# Minibinder variants against Bacillus subtilis YwmC

The target is the uncharacterized protein YwmC from Bacillus subtilis.

Target sequence: AEKTETEAKAPANVAVLLDASGSMAKRIDGVSKFNSAKKEISKFASSLPEGTQVKMSVFGSEGNNKNSGKVQSCEAIRNVYGFQSFNEQSFLNSLNTIGPTGWTPIAKALNEAKSSFDQLDAKGEKVVYLLTDGEETCGGNPIKTAKELQKDNITVNVIGFDYKEGYKGQLNAIAKVGGGEYFPAYTQKDVEKIFTQQSLMLSK

Starting binder: MEELLKKMTPEERAIYLYYKGKSIPGYSEPVKVNGKEYYIPTSPEFTEEDREFFKEVIRNVAKR

A model of the two together, with the target as the first chain:
Amino acid sequence: AEKTETEAKAPANVAVLLDASGSMAKRIDGVSKFNSAKKEISKFASSLPEGTQVKMSVFGSEGNNKNSGKVQSCEAIRNVYGFQSFNEQSFLNSLNTIGPTGWTPIAKALNEAKSSFDQLDAKGEKVVYLLTDGEETCGGNPIKTAKELQKDNITVNVIGFDYKEGYKGQLNAIAKVGGGEYFPAYTQKDVEKIFTQQSLMLSK
Amino acid sequence: MEELLKKMTPEERAIYLYYKGKSIPGYSEPVKVNGKEYYIPTSPEFTEEDREFFKEVIRNVAKR
């Protein structure tokens, strides 16, 4: 039987999930990891084909990184840019007051993205880019959650920005189970290179 | 455990490596499949959801 046929390709629907946990305040080359990521995400979204629906959520942006702020922080998933065509000024304005603060609720962020895709009448591929420097700290199971996304035909890619655990860690497992790829990055330039390649792939 | 490792898909291997890396040496728990018992790495810090997810992965590998 033929497996080839796909009709003319609709533009992708892209959700970016940005880690705003306290460790993202660390500076590399004079710029916080959080601010480096924001800049590169904006450039990435600007480069996507016309018609691409872009969404962005930030996780771990509330509370604090101590036990007293954990509950608030682990519940904090902020949908800062809903599925729509990318407008850079609107996007940057939405992020203006958000900084790296708390804990790392990766499973909850993935579930929020899944819910957002469930509400979208999408014709094209559904793709997540999770950008984080660490692993789940809020008690969820993001590997299991990524499997649920993959079953709904949502590809989960992970950019590990200054992430220490490498290919034996959670982020690689999330990507593999989510049908996507794990991308290690150590500098802002690495993030730029990854997103440039991904924008080209999504344009084809 | 060695026989199961040889049968794992890349996804299953990534899961195994993650849980093994977070486990505590000397801590293991049993999983029975078709009358055979496998001991898998564990930790008191794993949630019940983590333990059950990992056991299910091992059960699926063992059944093949």

All structures and binding outcomes described here come from computational prediction, and none has been measured.

## Side chains of binder helices 2 and 3

Against the starting design, which is the first incumbent, Tyr19Gln/Asp50Gln is predicted to be far worse. In the incumbent, binder Tyr19 on helix 2 and Asp50 on helix 3 both form hydrogen bonds with Asn141 in a target loop. The variant cannot be placed on the target with confidence. Glutamine can also form hydrogen bonds, so shape, reach or charge probably matters here, although the two mutations are not separated.

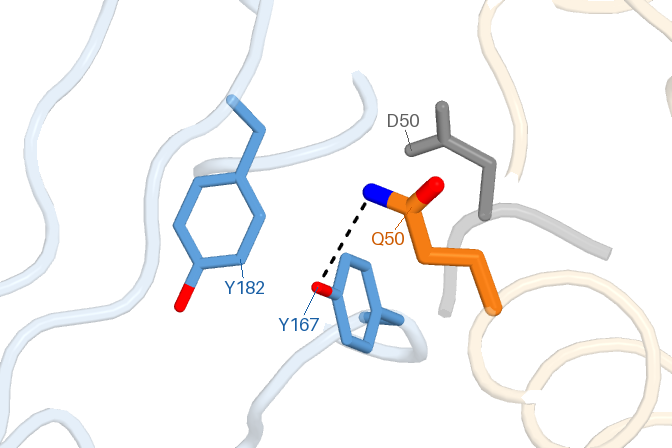
Asp50Gln, with the old binder laid onto the new pose, showing the old side chain in gray, the new one in orange, and target Tyr167 and Tyr182 in blue. Only one of the repeated predictions is pictured each time, with dashes for its possible hydrogen bonds; some don't hold up in repeat predictions, and the text doesn't count them.

With Tyr18Met/Lys22His, the binder is expected to bind much less tightly. On helix 2 of the incumbent, Tyr18 lies against target Ile143, Gly169 and Gln170 and forms a hydrogen bond with Gln170, while binder Lys22 makes a salt bridge with target Glu135. The variant has no reliable binding geometry. Methionine lacks the ring and hydroxyl, and histidine is shorter than lysine and mostly uncharged, so either mutation could be responsible.

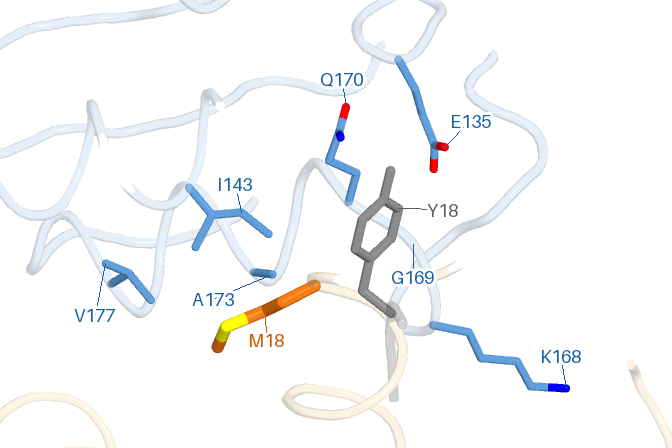
Tyr18Met, shown with target residues including Glu135, Ile143, Gly169 and Gln170.

For Leu17Asp/Val57Leu, the predicted call is essentially no change in binding, and the incumbent stays. Binder position 17, on helix 2, only grazes target Lys168 as either leucine or aspartate, and position 57, on helix 3, makes no lasting target contact in either form. Binder Glu11 loses its contact with target Val177, apparently at little cost.

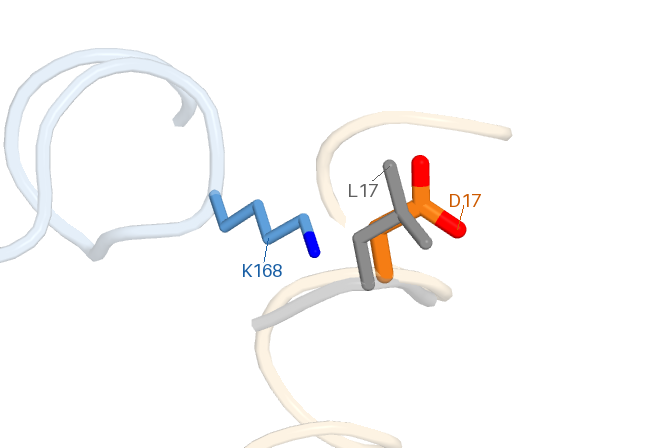
Leu17Asp, shown with target Lys168.

Asp50Asn is predicted to be strongly unfavorable for binding. The incumbent's Asp50 forms a hydrogen bond with target Asn141, whereas the asparagine variant yields no trustworthy arrangement of the complex. Asparagine is nearly the same size as aspartate but replaces the charged carboxylate with a neutral amide. This single mutation therefore suggests that the position needs the carboxylate, perhaps as a stronger hydrogen-bond acceptor, which also fits the earlier variant carrying Gln50.

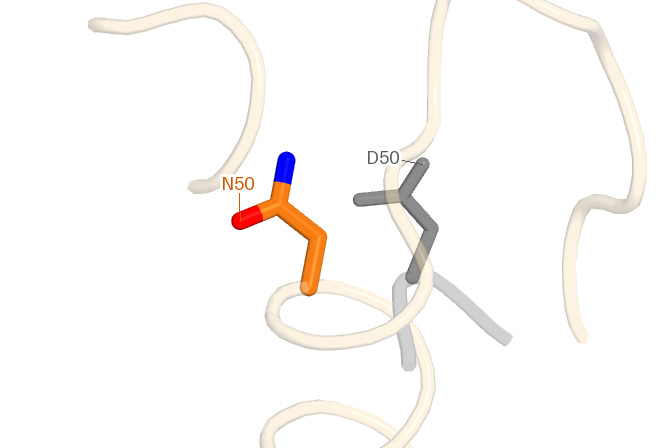
Asp50Asn, with the old binder laid onto the new pose and no target residue near enough to draw.

## Helix 2 and the surrounding scaffold

For Ile15Val, the computed call is far better, and this variant becomes the incumbent. Binder Ile15, on helix 2, rests against target Ile143 and Val177. Valine, smaller by one methylene group, makes only light contact with those residues and with target Ala173. The gain thus comes with less direct contact at this position. One possible reason is that isoleucine slightly crowds this hydrophobic patch, while valine keeps the nonpolar character and lets the helix sit more comfortably.

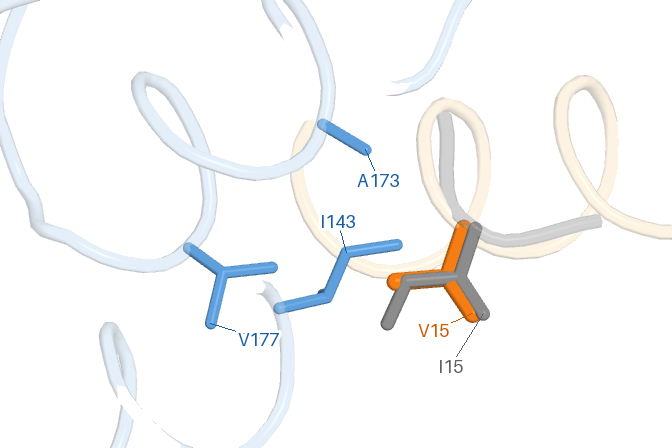
Ile15Val, shown with target Ile143, Ala173 and Val177.

Glu12Asp/Phe46Met in the binder is predicted to strengthen binding slightly, and both mutations are carried forward. Position 12 lies on helix 2 and position 46 in a loop, and neither engages the target consistently before or after mutation. The contacts do not explain the small gain or show which mutation supplies it.

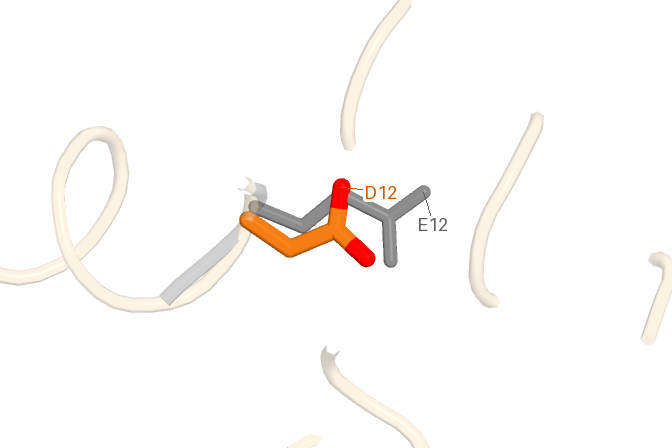
Glu12Asp, with no target residue near enough to draw.

Compared with the new incumbent, Leu17Asp alone is predicted to be about equivalent and is not adopted. Aspartate, like leucine, merely brushes target Lys168. A negative charge near a lysine might seem useful, but no salt bridge appears in the model.

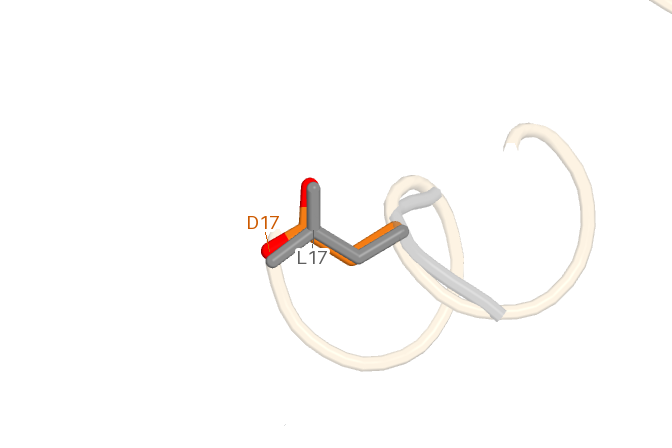
Leu17Asp as a single mutation, with no target residue close enough to appear.

With Leu17Asp/Tyr39Pro/Ile40Val, the binder is expected to bind more tightly, and all three mutations enter the incumbent. Position 17 keeps its marginal contact with target Lys168, and positions 39 and 40, on binder strand 2, have no persistent target contact in either design. Elsewhere, binder Tyr19 gains a contact with target Ile143. Since Leu17Asp alone is neutral in the same background, the strand mutations probably contribute, on their own or together with it, perhaps by adjusting how the scaffold presents helix 2.

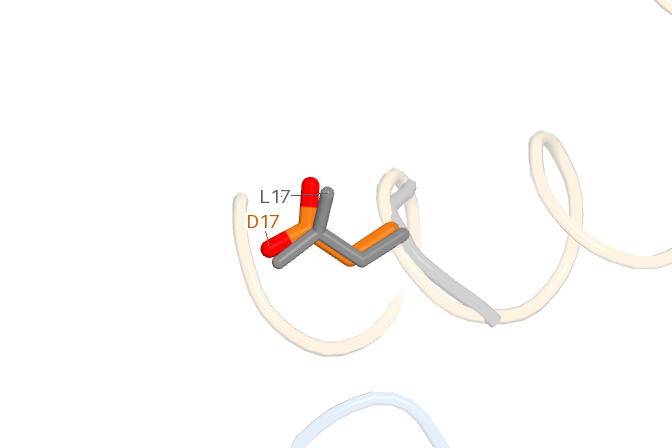
Leu17Asp within the triple variant, with no target residue close enough to appear.

## Strands, loops and the interface periphery

For Lys32Thr, the predicted call is reduced binding, so the incumbent keeps its lysine. This position on binder strand 1 has no stable contact with the target as either residue, and the contacts offer no explanation. An indirect effect on the binder's fold or overall charge is possible.

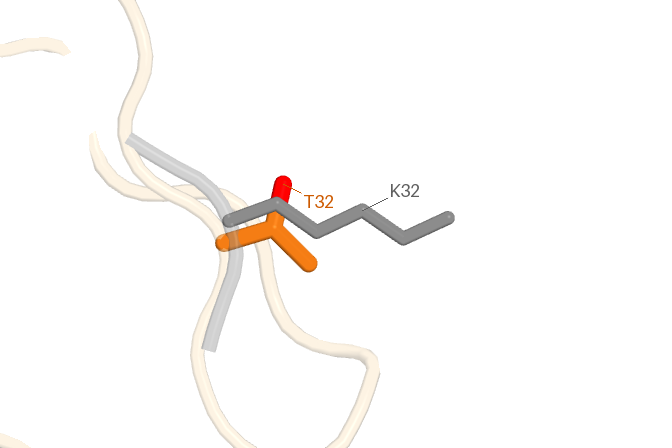
Lys32Thr, with no target residue within drawing distance.

Lys20Ser/Gly26Glu/Phe54Tyr is predicted to be highly unfavorable for binding. The binder residues sit on helix 2, in a loop and on helix 3, respectively. None holds a steady target contact in the incumbent, yet the variant's placement on the target becomes uncertain. The cause may lie within the binder: serine favors helices less than lysine, glycine permits backbone angles that glutamate disfavors, and tyrosine adds a hydroxyl that must be accommodated. No single mutation can be assigned the loss.

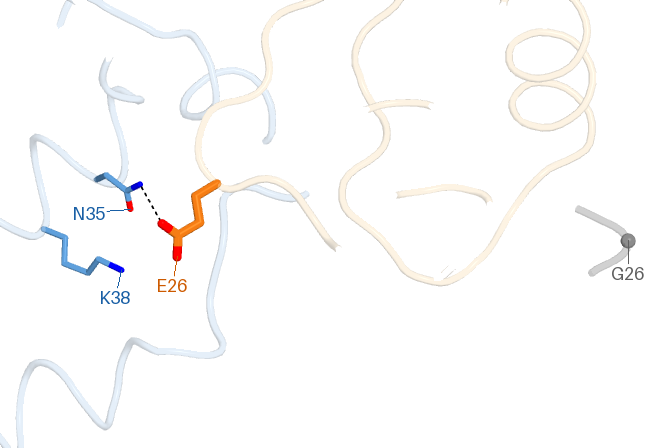
Gly26Glu, with the old binder laid onto the new pose and target Asn35 and Lys38 drawn.

For Ile24Ser/Thr42Ile/Thr47Ser, the computed call is no appreciable difference, and the incumbent is retained. All three positions lie in binder loops. Positions 24 and 42 have no regular target partner before or after, and Ser47 gives up the faint contact that Thr47 makes with target Gly139. Binder Glu49 also stops packing against target Lys144, which suggests that neither contact is essential.

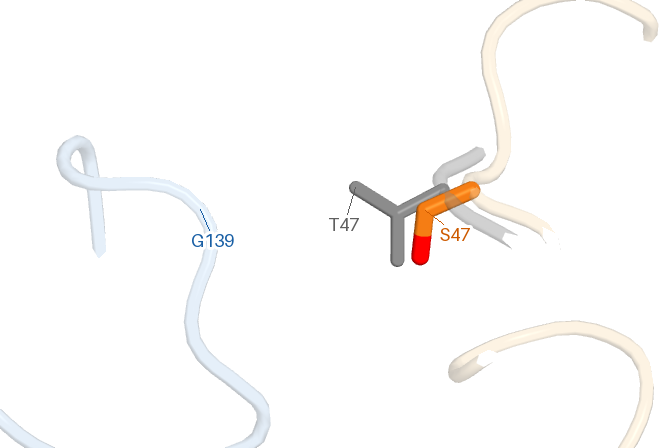
Thr47Ser, shown with target Gly139.

Ile24Arg/Asn60Asp in the binder is predicted to leave binding much as it is, and neither mutation is kept. Loop position 24 again makes no sustained target contact. On helix 3, Asp60 gains a glancing contact with target Lys147 that asparagine lacks. As at position 17, placing an aspartate near a target lysine produces neither a salt bridge nor an evident benefit.

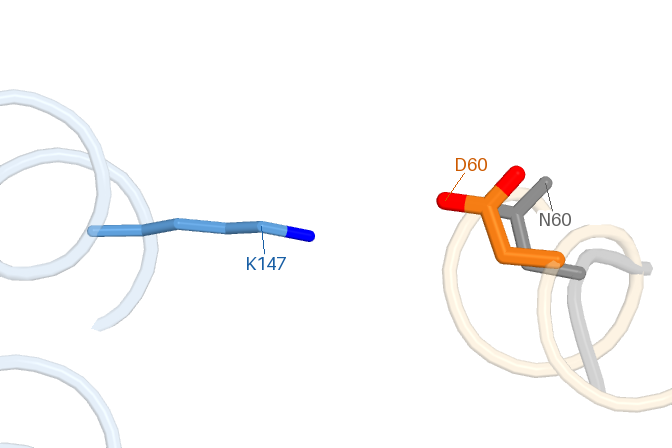
Asn60Asp, shown with target Lys147.

## The helix faces opposite target Ile143 and Lys144

Relative to the incumbent, Glu49Gln is predicted to be roughly equivalent and is not carried forward. Binder Glu49, on helix 3, lies against target Asn141 and Lys144 and forms a salt bridge with the lysine. Glutamine keeps only the Asn141 contact. The salt bridge thus appears dispensable, possibly because water competes for both charges. The same acid-to-amide change at neighboring Asp50 carries a large predicted penalty, so adjacent acidic residues can differ greatly in importance.

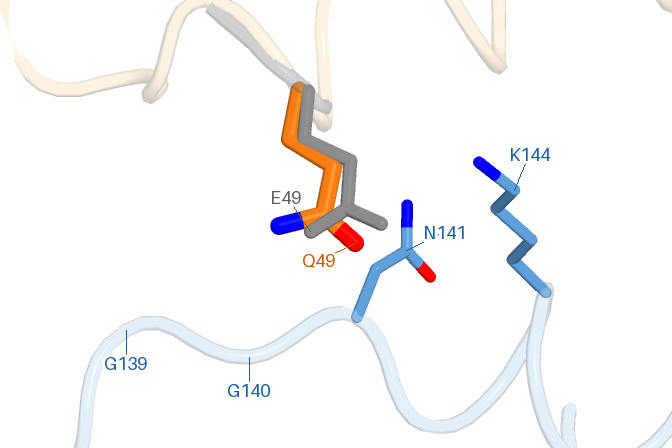
Glu49Gln, shown with target Gly139, Gly140, Asn141 and Lys144.

With Val15Ile/Tyr18Phe, the binder is expected to bind far less tightly, and the incumbent stands. On helix 2, Ile15 resumes its closer contact with target Ile143 and Val177. Phe18 still lies against target Ile143, Gly169 and Gln170 but, lacking the hydroxyl, loses the hydrogen bond to Gln170. Packing is also lost between binder Tyr19 and target Ile143, and between binder Glu49 and target Lys144. Reversing the strongly favorable Ile15Val could account for much of the decline, so the value of the Tyr18 hydroxyl remains unresolved.

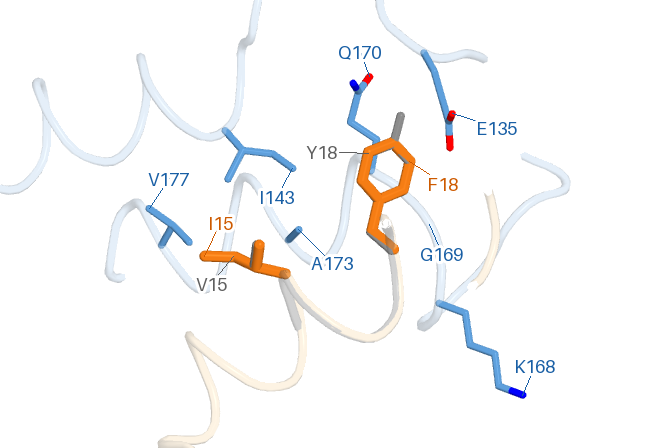
Val15Ile/Tyr18Phe, shown with target residues including Ile143, Gly169, Gln170, Ala173 and Val177.

## The interface as a whole

The best design overall carries Glu12Asp/Ile15Val/Leu17Asp/Tyr39Pro/Ile40Val/Phe46Met. It is predicted to bind far better than the starting design, and its interface is modelled with confidence.

Final binder: MEELLKKMTPEDRAVYDYYKGKSIPGYSEPVKVNGKEYPVPTSPEMTEEDREFFKEVIRNVAKR

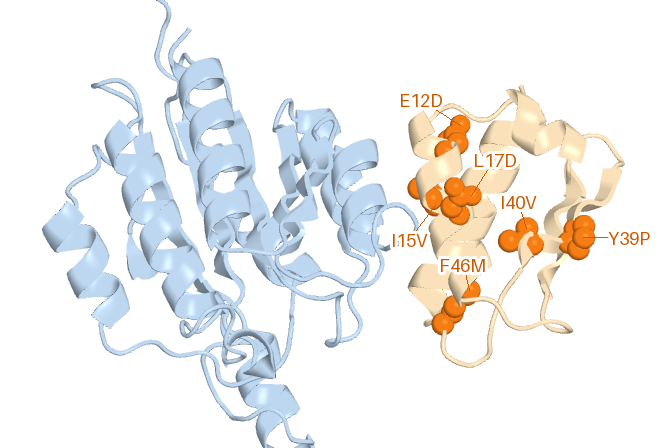
The whole final complex, with the target in pale blue, the binder in pale orange, and side chains that differ from the start as orange spheres.

The predictions favor a binder whose two contacting helices surround target Ile143 with aromatic side chains, here Tyr18, Tyr19 and Phe53, the last also resting against target Lys144. Binder Ala14 sits against target Ala173 and Lys176, and binder Glu11 also meets Lys176, although positions 11, 14 and 53 are untested. At position 15, facing target Ile143, Ala173 and Val177, the compact valine is strongly preferred to isoleucine.

Among the polar contacts, the clearest predicted preference is for aspartate at binder position 50, which joins Tyr19 in hydrogen bonding to target Asn141. The predictions also support keeping tyrosine at 19, tyrosine at 18 for target Gln170, and lysine at 22 for target Glu135, though that evidence comes only from paired mutations. Position 49 accepts either glutamate or glutamine, and an added aspartate near target Lys147 or Lys168 shows no clear benefit of its own.

The changes that the predictions disfavor are an amide at position 50, the bulkier isoleucine at 15, and the paired replacements that remove the interface tyrosines. Scaffold positions also call for care: several tolerate or reward mutation, but Lys32 and the combination of Lys20, Gly26 and Phe54 are best preserved despite having no steady contact with the target.